The binder covered a stretch of β-sheet on an N-acetyltransferase from a Rhodospirillaceae bacterium, along with neighboring loops and a helix. All structures and binding outcomes here were predicted in silico, not measured.

Target sequence: MDDTTIRVINDDTVVIANDNTTIGYATFEKASGTLSYIFVNPAFRRRGYGARLLAASEKEAKKPLKPAEPISPLGRKFFSIIAKV

Starting minibinder, 72 residues: NNLSPEEREEIAILIDMLAHMLEHLGELDERAAAVFAKEYIRAARSADERALRRLTAEIIETMRKYGFFFSQ

Backbone model:
């Protein structure tokens, strides 16, 4: 069973952690519908946590989120990958 | 300061998350990161949840001027 917890901080940040460490976090702005930051601990990358952070952020915001501007071509590609799930 | 186990865990999560945020900000804006780091050290040593939450908000606002950030 997955021992992870999901917590909302200050109504604008979602953090996923286990008993030992922060797995990742995402920050968003409800009013503008934007996702600002997403971090996944290197030890947990490529395991779907980015998509989980986005989904949890959209659940808290109660709306879809798009990446904040300015955004690089690489950032745009990264976001499209995590948003597919 | 008589904190429940749940409050202690939340503070530990904040401290660890903020360490990552400060590292990230330091790559974008070293001067701002240095200013926040002083208060971070004090707040973390004191387990000052209100200050840690305020720092989270302030660091996020500062990072917004650099646009979307993600781990690679």
């Amino acid at each position: 069973m997955d021992d992870t917890t999901i917590r909302v901080i200050n109504d604008d940040t979602v953090v996923i952690a286990n008993d030992n460490t922060t797995i990742g976090y995402a920050t968003f702005e409800k009013a503008s519908g934007t996702l600002s930051y997403i971090f996944v601990n290197p030890a947990f990358r490529r395991r779907g946590y980015g998509a989980r952070l986005l989904a949890a952020s959209e659940k808290e915001a109660k709306k879809p989120l798009k990446p904040a501007e300015p955004i690089s071509p690489l950032g745009r590609k990264f976001f499209s990958i995590i948003a597919k799930v | 300061n008589n904190l429940s186990p749940e409050e202690r865990e939340e503070i530990a999560i904040l401290i660890d998350m903020l360490a990552h945020m400060l590292e990230h900000l330091g790559e974008l804006d070293e001067r701002a990161a240095a200013v926040f780091a002083k208060e971070y050290i004090r707040a973390a040593r004191s387990a000052d949840e209100r200050a840690l939450r305020r720092l989270t908000a302030e660091i996020i606002e500062t990072m917004r001027k650099y646009g979307f950030f993600f781990s690679q």

The binder's first and third helices lay across the sheet, and its tail paired with the target strand around Ile38. Each variant carried binder mutations made on the reference, the best design up to that point.

The first variant was Met63Leu+Phe70Asn. Met63 had rested against target Tyr37, and Phe70 against target Leu74, Gly75 and Phe78. Calculations indicated that the pair disfavored complex formation. No reliable pose emerged, so lost hydrophobic contact was only a possible cause.

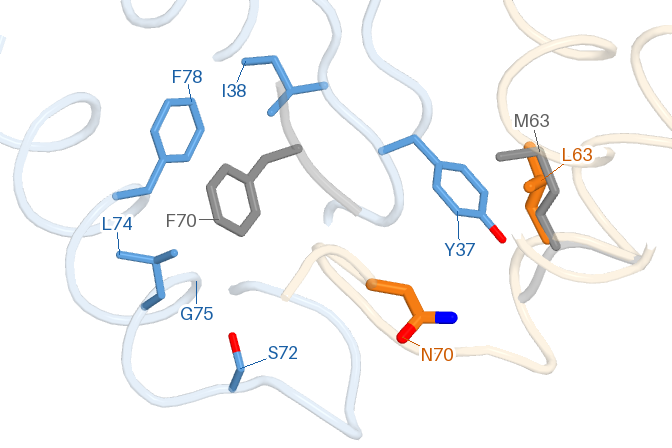
Met63Leu+Phe70Asn overlaid on the reference pose, with old side chains gray, new ones orange and target residues, including Tyr37, Leu74 and Phe78, blue. Here and below, any dashes link polar atoms that lie close in one sampled model; the text counts only contacts that most of the models share.

Met17Leu+Phe70Gly removed the same ring and changed a methionine touching target Val15 and Tyr25. The predicted interface was worse than the reference's. The binder could not be placed with confidence, and the two effects could not be separated.

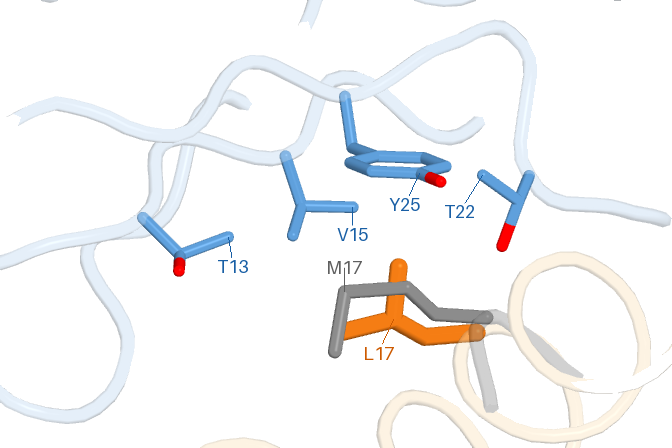
Met17Leu beside target Thr13, Val15, Thr22 and Tyr25.

His20Tyr+His24Ile replaced two first-helix histidines that contacted target Phe39, with His24 also hydrogen-bonded to target Tyr25. Against the reference, predicted affinity fell sharply. The pose was uncertain, though isoleucine's inability to form that hydrogen bond may have contributed.

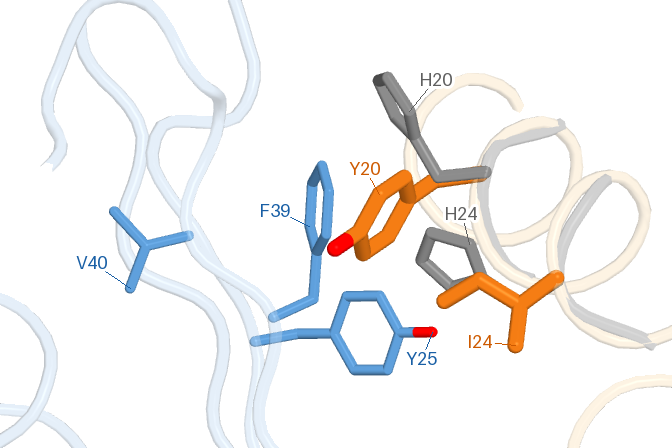
His20Tyr+His24Ile overlaid on the reference pose near target Tyr25, Phe39 and Val40.

In Leu14Tyr+Arg64Tyr, the leucine had touched target Ile9 and the arginine target Glu29. Taken together, the mutations appeared to disfavor binding in the model. No dependable pose resulted; crowding at position 14 and lost charge pairing at 64 were both plausible.

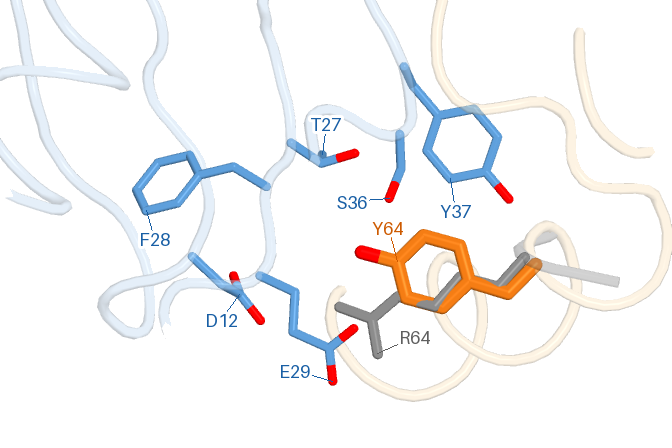
Arg64Tyr overlaid on the reference pose near target Glu29, Ser36 and Tyr37.

Ile60Arg put a charge on the third helix, where isoleucine had met target Thr27. The model returned impaired binding. Without a trustworthy pose, the contacts offered no explanation, and the starting design remained the reference.

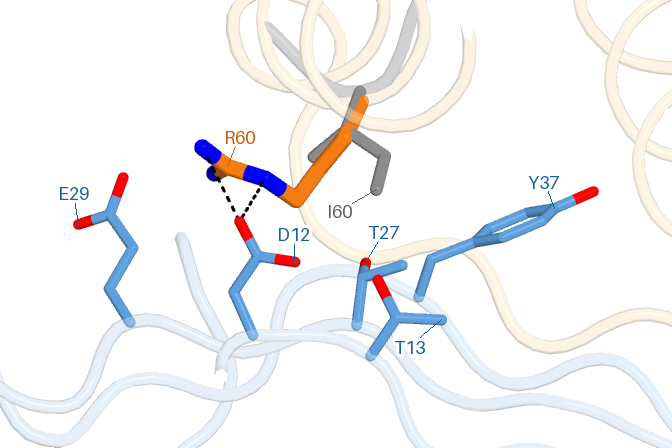
Ile60Arg near target Asp12, Thr27 and Glu29.

Glu10Met+Leu14Met altered the first helix, where Glu10 had grazed target Arg7 and Ile9, and Leu14 had leaned on that isoleucine. Calculations indicated that the pair favored complex formation, and it became the reference. Met10 lay against target Arg7 and Met14 kept the Ile9 contact, while binder Asp16 gained a hydrogen bond to target Thr21 and binder Met17 reached target Ile9. Flexible methionines may have fitted the sheet better, though neither was tested alone.

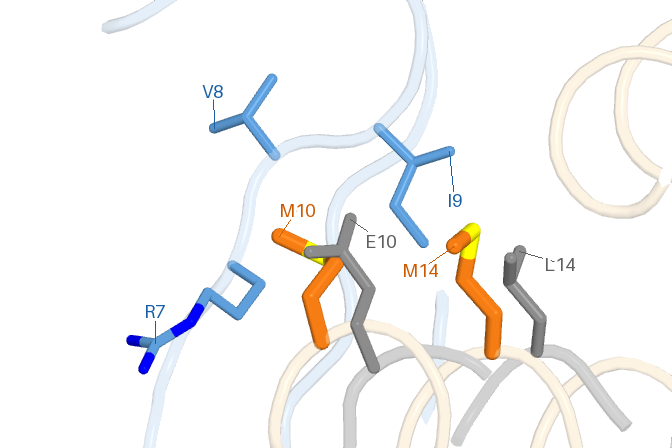
Glu10Met+Leu14Met beside target Arg7, Val8 and Ile9.

Arg53Ala shortened a third-helix residue whose backbone hydrogen-bonded to target Asn10. The computed interface was worse than the reference's. That bond survived, while distant binder Phe69 lost contact with target Leu35 and Phe79. Nothing local explained the decline.

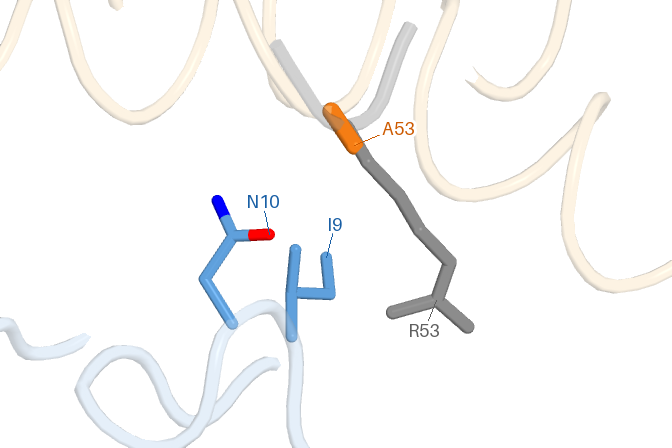
Arg53Ala near target Ile9 and Asn10.

Asp16Asn+Phe69Tyr changed an aspartate hydrogen-bonded to target Thr21 and Thr22, and a ring then lying among target Leu35, Ser36, Tyr37, Gly75 and Phe79. Predicted affinity stayed near baseline, and the reference was retained. Both new residues made only glancing contacts, but binder Phe70 gained contact with target Phe78, perhaps offsetting the losses.

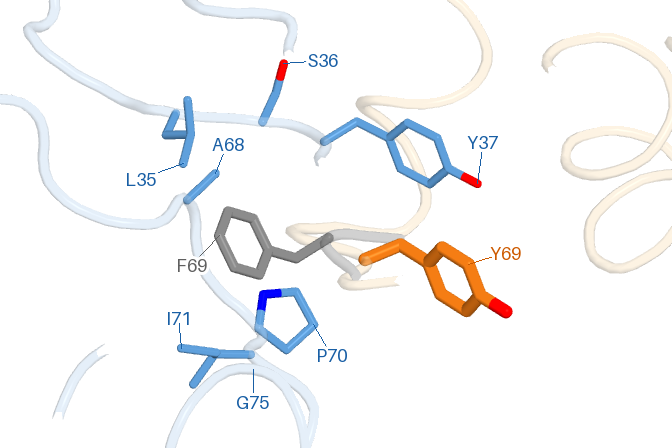
Phe69Tyr near target Leu35, Ser36, Tyr37 and Gly75.

Arg53Leu+Arg64Lys replaced the arginine whose backbone bonded to target Asn10, and another that formed a salt bridge with target Glu29 and a hydrogen bond with target Ser36. Jointly, they appeared to weaken modelled binding. The backbone bond and salt bridge persisted, but lysine lacked the bond to Ser36. Arginine's broader hydrogen-bonding group may have mattered at 64, although replacing Arg53 alone had already proved costly.

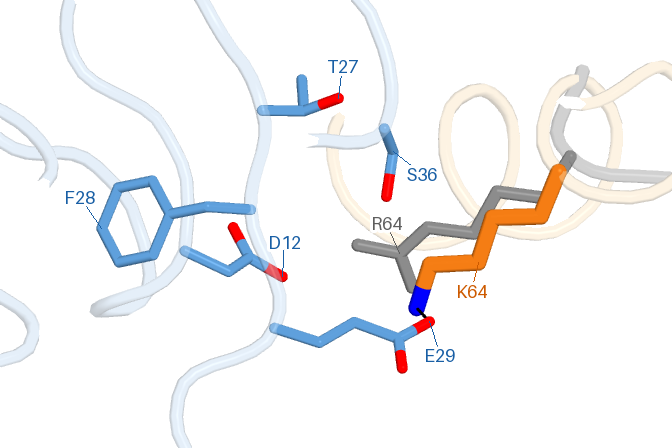
Arg64Lys near target Thr27, Glu29 and Ser36.

In Ile60Glu+Gln72His, the isoleucine had contacted target Thr27 and the terminal glutamine had only brushed target Phe39. The model gave severely impaired binding, with no convincing pose. Repulsion between the new glutamate and target Asp12 and Glu29 was one possible reason.

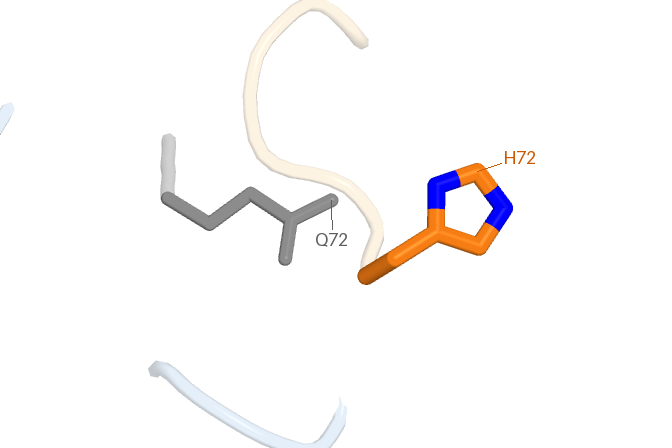
Gln72His overlaid on the reference pose, with no target residue close enough to draw.

Ile60Arg+Phe70Gln exchanged two hydrophobic residues, touching target Thr27 and Leu74 respectively, for polar ones. By calculation, the pair favored complex formation, and it was carried forward. Arg60 kept the Thr27 contact, formed a salt bridge with target Asp12 and hydrogen-bonded to the backbone of target Phe28. Gln70 rested on target Phe78, while binder Phe69 left target Leu35 and Phe79. Charge pairing plausibly helped, but Ile60Arg alone had hurt the starting design, so any benefit seemed to depend on Gln70 or the earlier methionines.

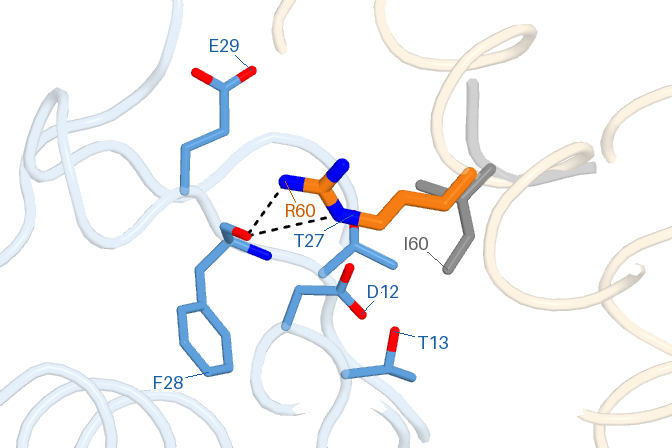
Ile60Arg beside target Asp12, Thr27, Phe28 and Glu29.

Phe69Gly removed a ring that now lay against target Tyr37, from a residue whose backbone paired with target Ser36 and Ile38. The predicted interface was far better, and this variant became the reference. Glycine kept the backbone pairing and added no contacts, leaving the gain without a direct explanation. Shedding the bulky ring may have let the tail settle against the target strand with less strain.

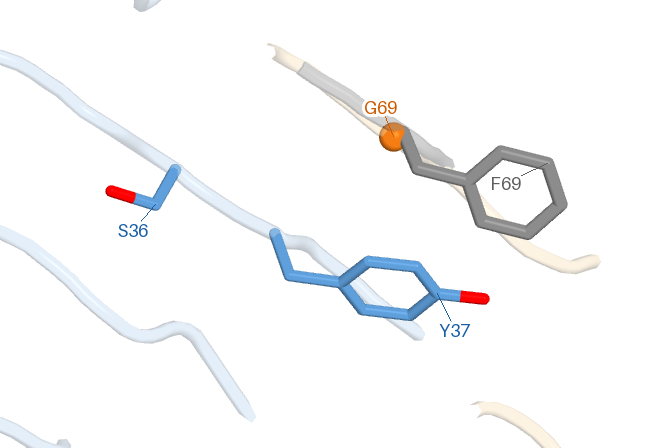
Phe69Gly beside target Ser36 and Tyr37.

His20Tyr+Gly67Ala enlarged a histidine touching target Thr22 and Phe39, and a loop glycine skimming target Ser36, Ala68, Glu69 and Pro70. Relative to the reference, computed affinity dropped steeply. Tyr20 added hydrogen bonds to target Thr21 and Asn41, but binder Phe68 lost target Leu35, Ile38 and Pro67. Alanine may have distorted the loop, though tyrosine was also suspect, having featured in an earlier large decline.

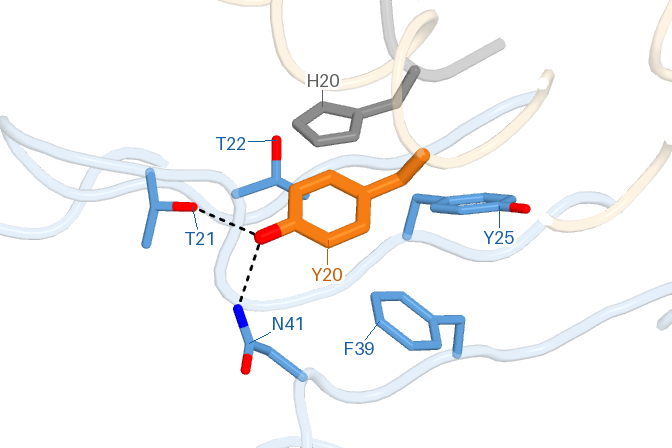
His20Tyr near target Thr21, Thr22, Phe39 and Asn41.

Ala57Val added bulk to a third-helix residue that scarcely reached target Asn10. On its own, it appeared to strongly disfavor binding in the model. Valine pressed against that asparagine, and binder Arg60 lost its bond to target Phe28 while gaining a salt bridge with target Glu29. The branched side chain may have nudged the helix out of position.

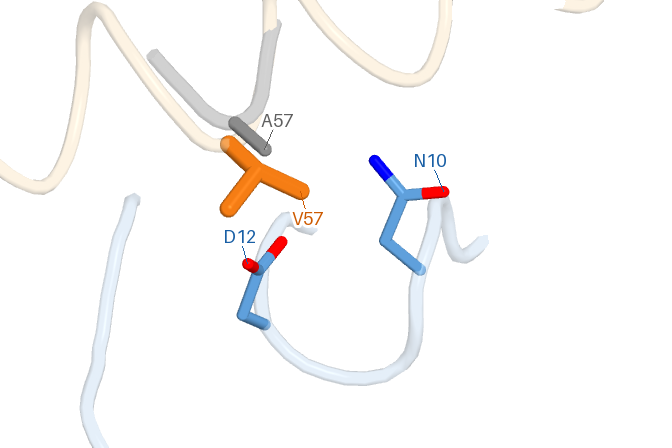
Ala57Val near target Asn10 and Asp12.

Ser71Leu+Gln72Ile changed the tail's tip. Ser71 had touched target Tyr37 and Phe39 and paired with the backbone of target Ile38 and Val40; Gln72 had grazed target Val40, Arg45 and Phe78. The model reported greatly impaired binding. Ile72 gained a backbone hydrogen bond to target Arg45 and packing against Phe78, but Leu71 lost the strand pairing, suggesting that leucine was too large there.

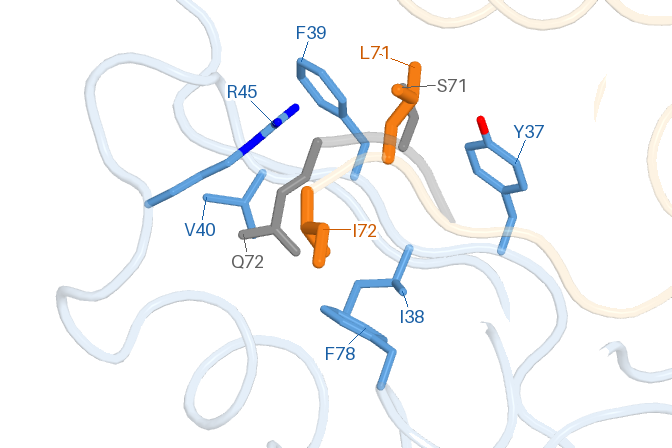
Ser71Leu+Gln72Ile near target Ile38, Val40, Arg45 and Phe78.

His24Ile+Ser71Met replaced the same strand-pairing serine and a histidine that hydrogen-bonded to target Tyr25 and touched target Tyr37 and Phe39. The computed interface was far worse than the reference's. No reliable pose was found. Both positions had figured in earlier steep losses, so either mutation could have been responsible.

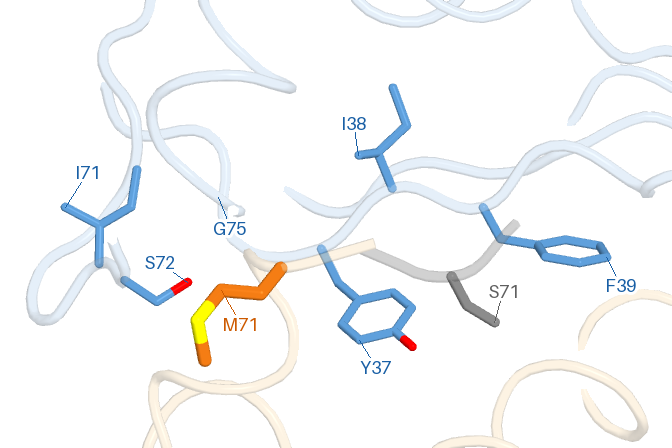
Ser71Met overlaid on the reference pose near target Tyr37, Ile38 and Phe39.

Met14Phe placed a ring where methionine had touched target Ile9. With the reference as baseline, it greatly lowered predicted affinity. The binder's placement was uncertain, but this result and the earlier tyrosine variant suggested too little room for a rigid aromatic group.

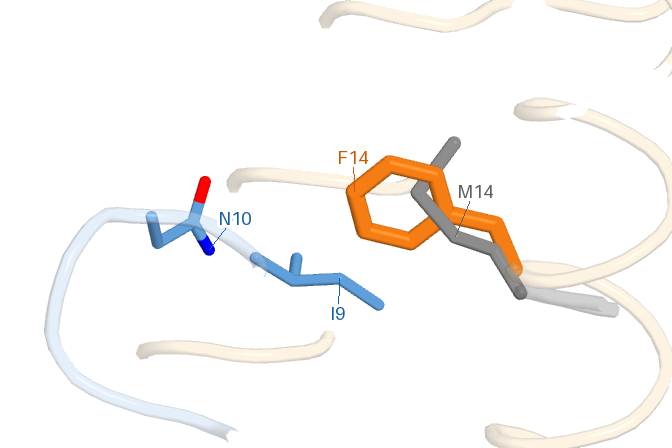
Met14Phe near target Ile9 and Asn10.

The best design overall carried Glu10Met+Leu14Met+Ile60Arg+Phe69Gly+Phe70Gln. It had a confidently modelled interface and was predicted to bind far better than the start.

Final sequence: NNLSPEEREMIAIMIDMLAHMLEHLGELDERAAAVFAKEYIRAARSADERALRRLTAEIRETMRKYGFGQSQ

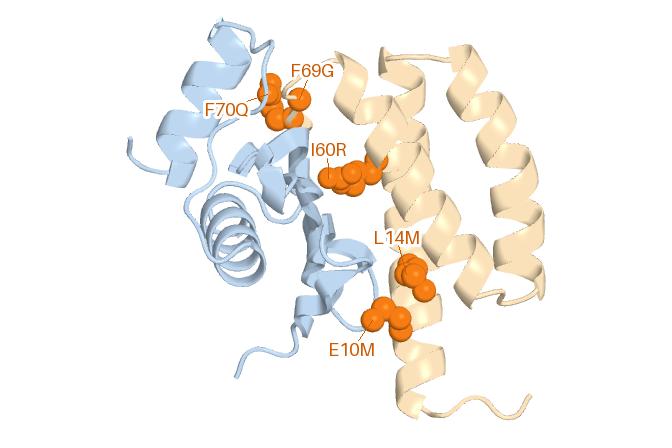
The final complex, with the target pale blue, the binder pale orange and side chains that differ from the start as orange spheres.

On the binder's first helix, the predictions favored flexible methionines at 10 and 14, against target Arg7 and Ile9, with Met17 retained over target Val15 and Tyr25. They favored keeping His20 and His24 beside the target's aromatic patch of Tyr25, Tyr37 and Phe39. On the third helix, they favored a small Ala57 and arginines at 53, 60 and 64. The last two faced target Asp12 and Glu29, although Arg60 was favored only alongside other mutations.

In the tail, the preferred arrangement seated binder Phe68 among target Leu35, Ile38, Ile71 and Phe79, with small Gly69 and Ser71 pairing backbone to backbone with the target strand and Gln70 against target Phe78. Aromatic rings at binder position 14 and extra bulk at 57 or 69 were disfavored. On the weaker evidence of paired mutations, so were an acid at 60, tyrosine at 20, isoleucine at 24 and large side chains at 71.